Student: The target is phage tail assembly chaperone protein E (also called 41 or 14) from Pseudomonadota.

Target sequence: MNNNDMPTIELDYPIIRGTGDKAKEIKEFTLRRPMGGDLRGQSLIDISMAKVDALAVVLPRISNPVIHEHEVKNMDAADLMDVGLTIASFFTKAKHQLQAETAAIPTV

Starting minibinder: SEALEALLEFKDALVELIRRATRSPPSEERIARIDRGIALFKTEFRKVFAENEGNPALKAAYEELMEVVREYRRSQRQ

Computed backbone of the complex, before any changes:
């Protein structure tokens, strides 16, 4: 559970690469831990909130197979959310972090 | 407010991810991602709420997410 060196993203809406009978579906890819250069110019909160322009920069640098910028820009929003949250997990310390604190909800 | 709009867009995407996981059993990794997304929403909500007390869109977004989360958690029991 805590051994996520290269987590896998399973896409609900596969990326279609190519045309006609030669089209291939990318149904999943792995992500490696990003280094500082992979994140250059992008904020961690933008990545974590799955902002498409941030992921379009980062995802091509760390995905296997490589997911290209134009493909990121056409990805399903919930699949992008899945990616952003996965990248964010690399920056969470230790095996678990947040205990569920019920008292943190402000009056609404 | 830019922060409010960003939070509402995040909520919409998170709700859709959770609804998919309610309709079709998610992997363990997706379960963990959903939990992180809920925690992140609550953290950012608190910040935006402090600047926007009483905003009906914030209240509605929180209530919608919690309702979707409750349904999702029921589906994970069986």

All structures and binding outcomes here are predicted, not measured. How should the L7V variant rank against the starting binder, our template?

Tutor: Level with it in predicted binding. Leucine and valine both only graze the target's M49. Binder K42 and Y62 lose contact with target I105, at no apparent cost. The template keeps L7.

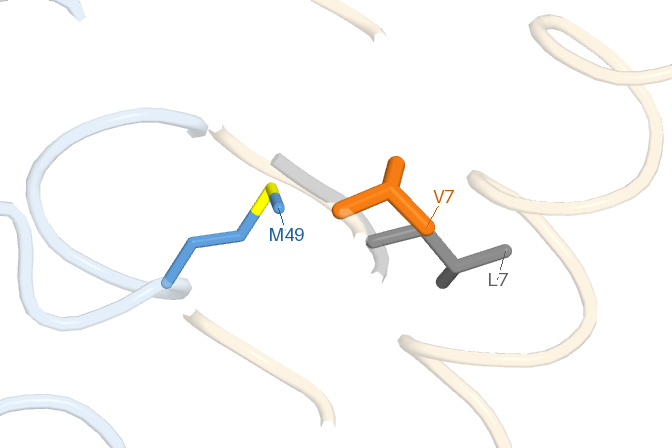
L7V beside target M49, with the old side chain gray, the new one orange and target residues blue. In every panel, a dashed line is a polar contact in that particular model; the text goes by what most predictions agree on, which may be fewer bonds.

Student: What verdict would you give L17F?

Tutor: Neutral; predicted binding is flat. In the binder's first helix, leucine rests on target A78, whereas phenylalanine reaches M81, D82 and L85. The pose shifts and the contacts with target I105 go, which may offset the new packing. L17 stays.

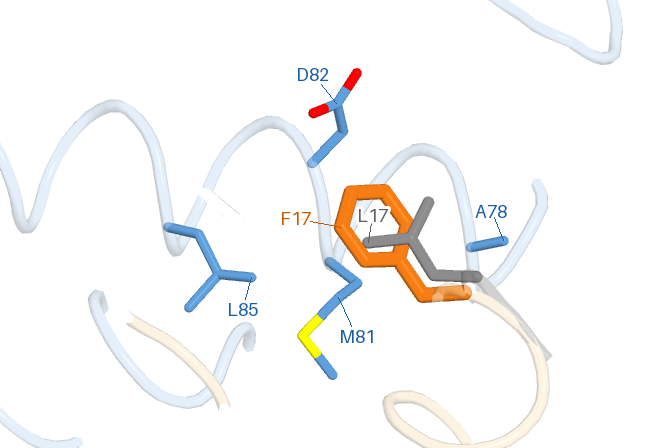
L17F among target A78, M81, D82 and L85.

Student: Say we put R30Y into the binder. Gain, loss or no real change?

Tutor: A large predicted loss. From the second helix, arginine forms salt bridges with target D12 and D82. With tyrosine, the binder cannot be placed reliably, plausibly because a neutral ring offers those acids no opposite charge.

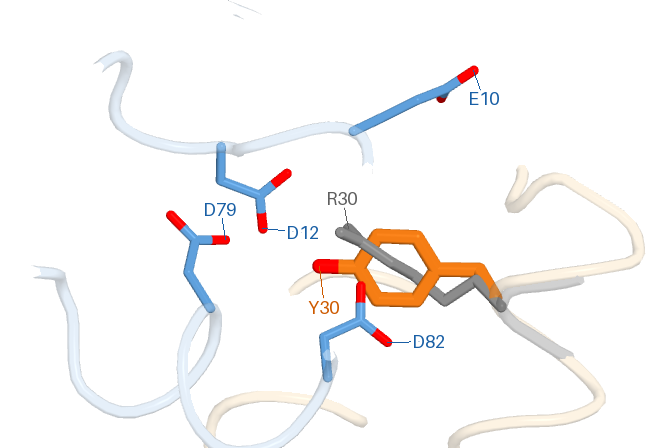
R30Y laid onto the template's pose, near target E10, D12, D79 and D82.

Student: Where does A6D rank against the template?

Tutor: Above it in predicted binding. Alanine only brushes target M49 and K51, while aspartate lies against K51 and forms a salt bridge with it. That charge pair probably explains the gain, and this variant becomes the template.

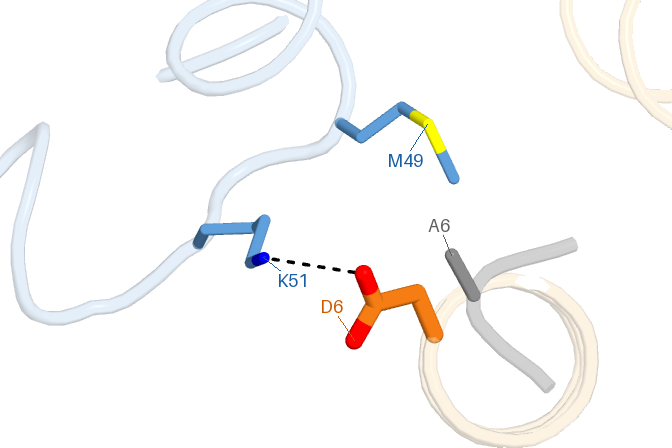
A6D beside target M49 and K51.

Student: What is the verdict on R30K?

Tutor: Favourable; predicted binding goes up. Arginine pairs with target D12 and D82, lysine with D82 alone. The positive charge survives, but the contacts do not explain why lysine does better. R30K joins A6D in the template.

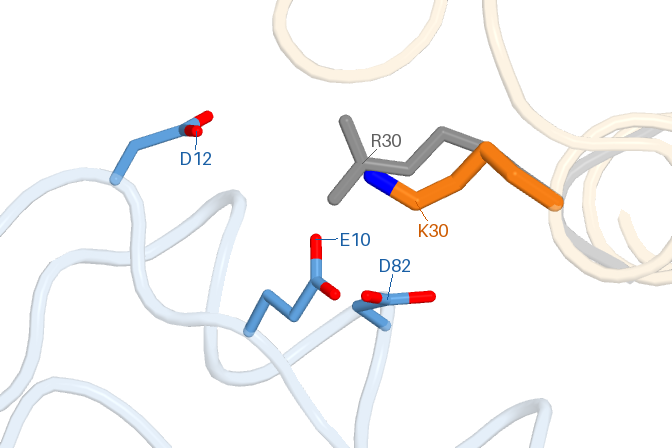
R30K near target E10, D12 and D82.

Student: Suppose we make R20E. Does binding rise, fall or hold?

Tutor: It is predicted to fall sharply. Arginine lies against target D12 and Y13 and forms salt bridges with D12, D76 and D79. Glutamate leaves no trustworthy pose, probably because this acidic patch repels it. R20 stays.

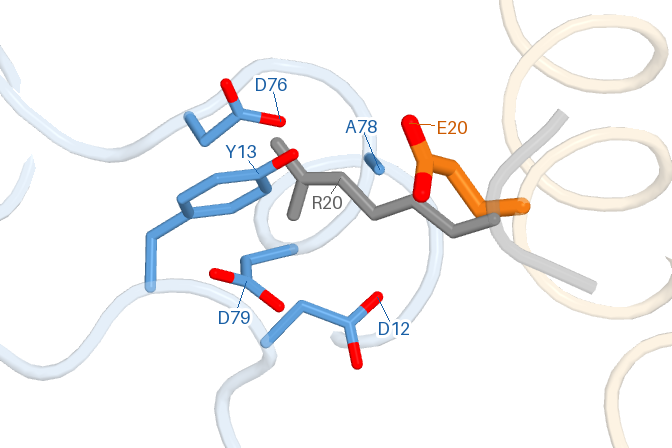
R20E with target D12, Y13, D76 and D79.

Student: How should K30L rank?

Tutor: Far below the template in predicted binding, so it is dropped. Lysine pairs with target D82, and with leucine no convincing complex emerges. A hydrocarbon side chain apparently cannot stand in for the charge.

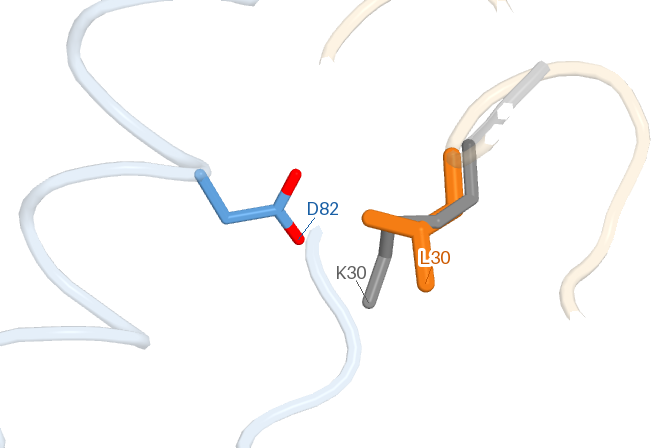
K30L laid onto the template's pose, beside target D82.

Student: How would you judge G37A?

Tutor: Strongly unfavourable; predicted binding drops steeply. Glycine scarcely meets target L85. Alanine presses on it, but binder R36 loses target S89, and binder E44 loses target I45. Even a methyl group may stop the second helix from settling closely, so G37 stays.

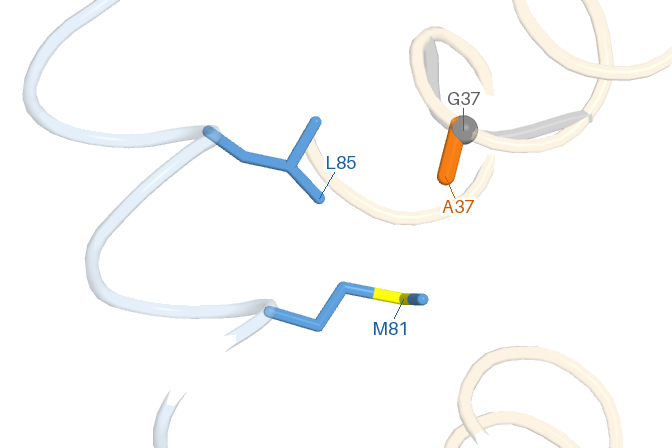
G37A near target M81 and L85, with the old binder laid onto the new pose.

Student: With F10L, is there a gain, a loss or no real change?

Tutor: A predicted loss. Both side chains sit against target M49 and M81, and binder L40 even gains contact with M49. The contacts alone do not explain it; perhaps the broad ring fits these flexible methionines better. F10 stays.

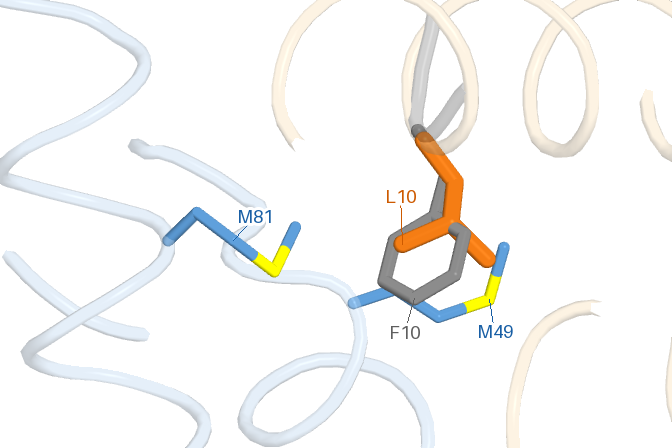
F10L with target M49 and M81, the old binder laid onto the new pose.

Student: Where would you place L17V?

Tutor: Far below the template in predicted binding. Leucine now touches target M81 and D82. Valine touches A78 and M81, and binder R33 loses its packing against target T86. Valine's shorter reach and poorer fit in helices could both matter. The edit is dropped.

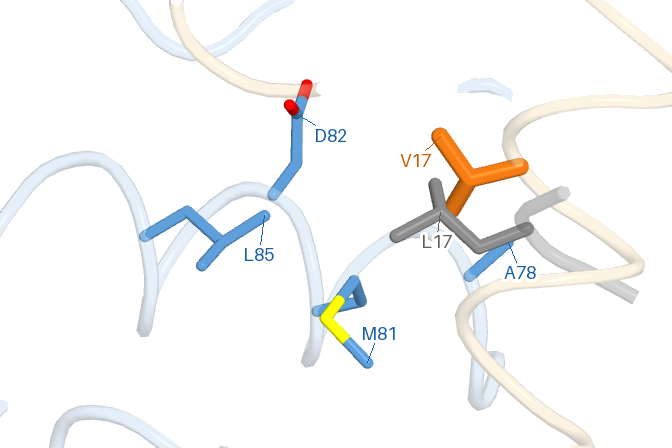
L17V among target A78, M81, D82 and L85.

Student: What verdict does K30A get?

Tutor: Strongly unfavourable; predicted binding falls a long way. Alanine cannot make lysine's salt bridge with target D82, and the pose becomes uncertain. Small, aliphatic and aromatic neutral residues all fare badly here, which points to charge more than size. K30 stays.

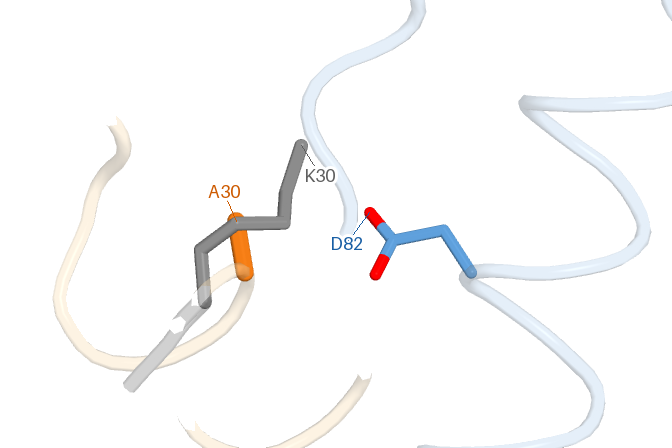
K30A laid onto the template's pose, beside target D82.

Student: Say we add L7V to the A6D/R30K template. Gain, loss or neither?

Tutor: No real change is predicted. Either residue again only skims target M49, so this position seems peripheral. The template is unchanged.

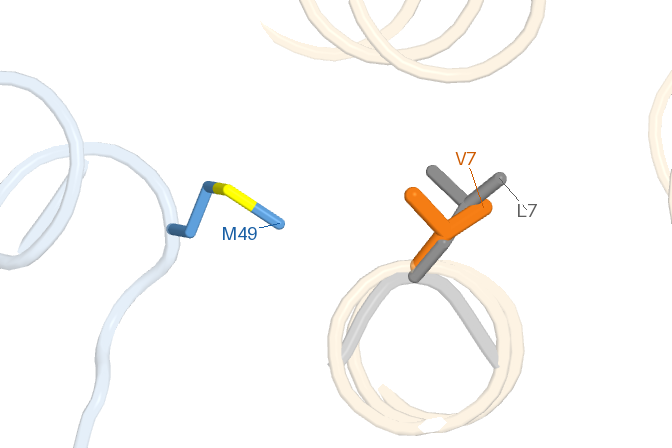
L7V beside target M49, with the old binder laid onto the new pose.

Student: How does E44F rank against the template?

Tutor: Above it in predicted binding. Glutamate rests on target I45, while phenylalanine covers both I45 and M49, although binder L40 loses target S48. A nonpolar ring likely suits this greasy surface better than a carboxylate does. E44F enters the template.

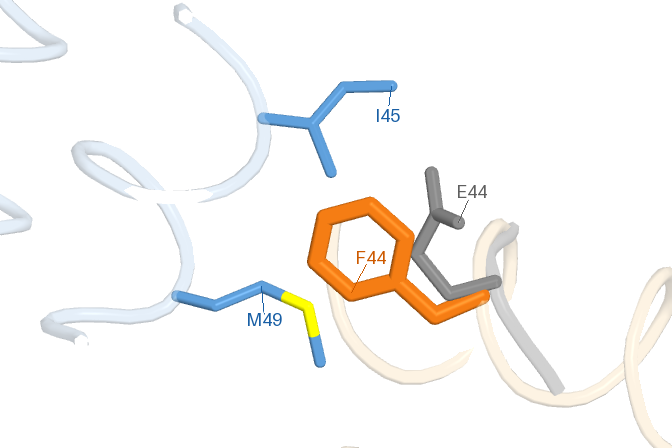
E44F beside target I45 and M49.

Student: What is your verdict on L17F in the A6D/R30K/E44F template?

Tutor: Favourable; predicted binding rises. Phenylalanine keeps leucine's contacts with target M81 and D82 and adds L85. Binder L14 now meets target M81, and binder R33 hydrogen bonds to the backbone of target T8. Binder R20 gives up its salt bridge with target D79, and binder K30 its packing on target D82, though that charge pair remains.

The same edit is neutral in the starting binder, so the accumulated edits may help the ring fit, but none can be singled out. L17F is carried forward.

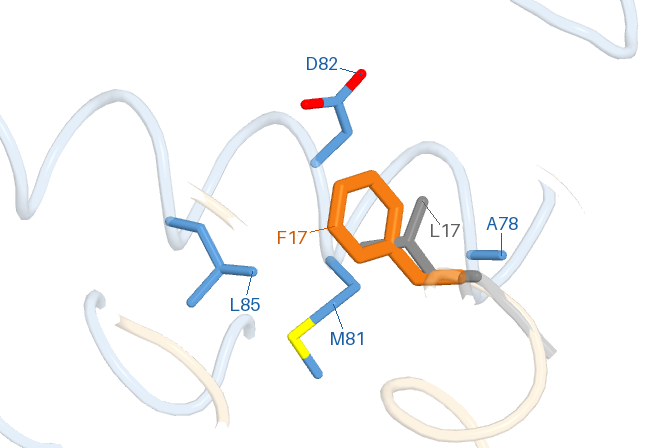
L17F with target A78, M81, D82 and L85.

Student: If we introduce D6E, does binding rise, fall or hold?

Tutor: It is predicted to hold. Glutamate loses aspartate's contact with target M49 but keeps the salt bridge with K51, suggesting that charge matters more than length. The template keeps D6.

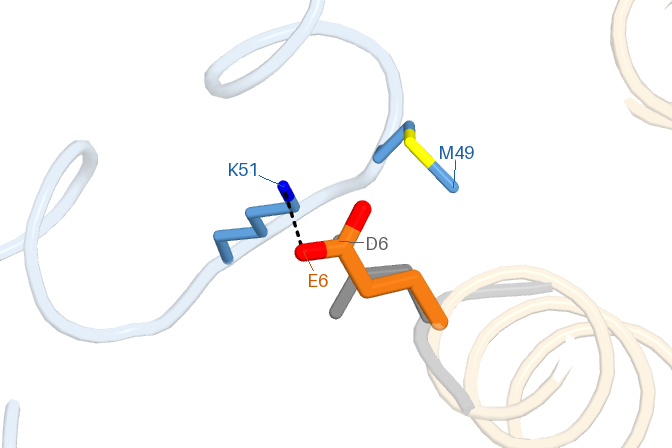
D6E beside target M49 and K51.

Student: Where does F10L rank against this template?

Tutor: Below it in predicted binding. Leucine still touches target M49 and M81, while binder R36 gains target L85 and binder L40 gains target M49. Added contacts again fail to compensate, which supports the idea that the ring's size or shape matters. F10 stays.

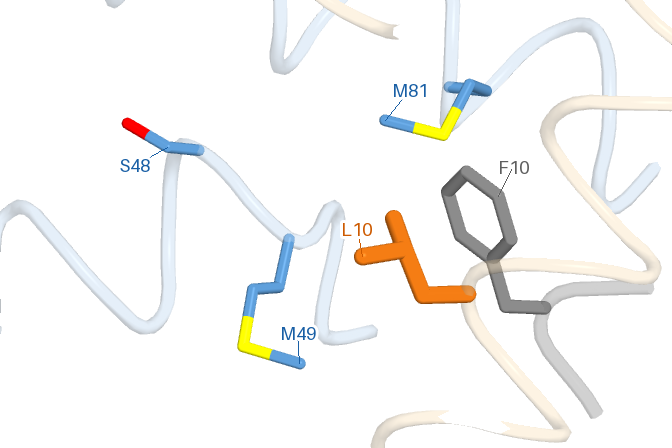
F10L near target S48, M49 and M81.

Student: Which design is best overall?

Tutor: The A6D/L17F/R30K/E44F variant, which has a confidently modelled interface and is predicted to bind far better than the start.

Its sequence: SEALEDLLEFKDALVEFIRRATRSPPSEEKIARIDRGIALFKTFFRKVFAENEGNPALKAAYEELMEVVREYRRSQRQ

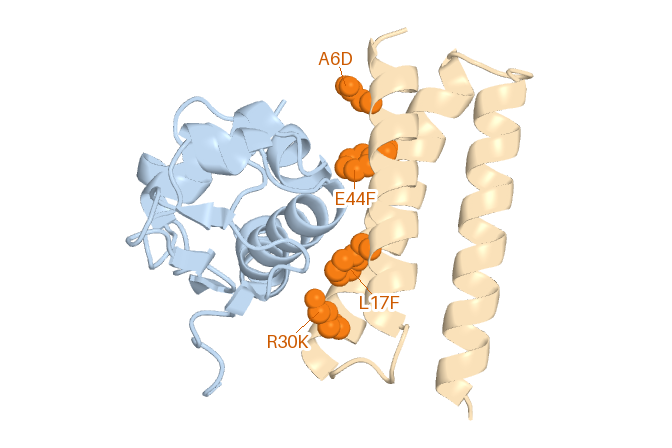
The whole complex, with the target pale blue, the binder pale orange and the A6D/L17F/R30K/E44F side chains as orange spheres.

Student: What does this target want from a binder?

Tutor: The predictions favour matched charges around aromatic packing. Binder R20 pairs with target D12 and D76, while binder K30 and R33 pair with target D82, although no variant tests R33. Lysine is preferred to arginine at binder position 30, and either acid at position 6 suits target K51.

For the nonpolar surface formed by target M49, M81 and L85, they favour phenylalanine at binder positions 10, 17 and 44, with the benefit at 17 depending on the rest of the design. Position 7 accepts leucine or valine. They argue against reversing the binder's charge at 20, removing it at 30, shrinking the side chains at 10 or 17, and replacing G37 with even an alanine.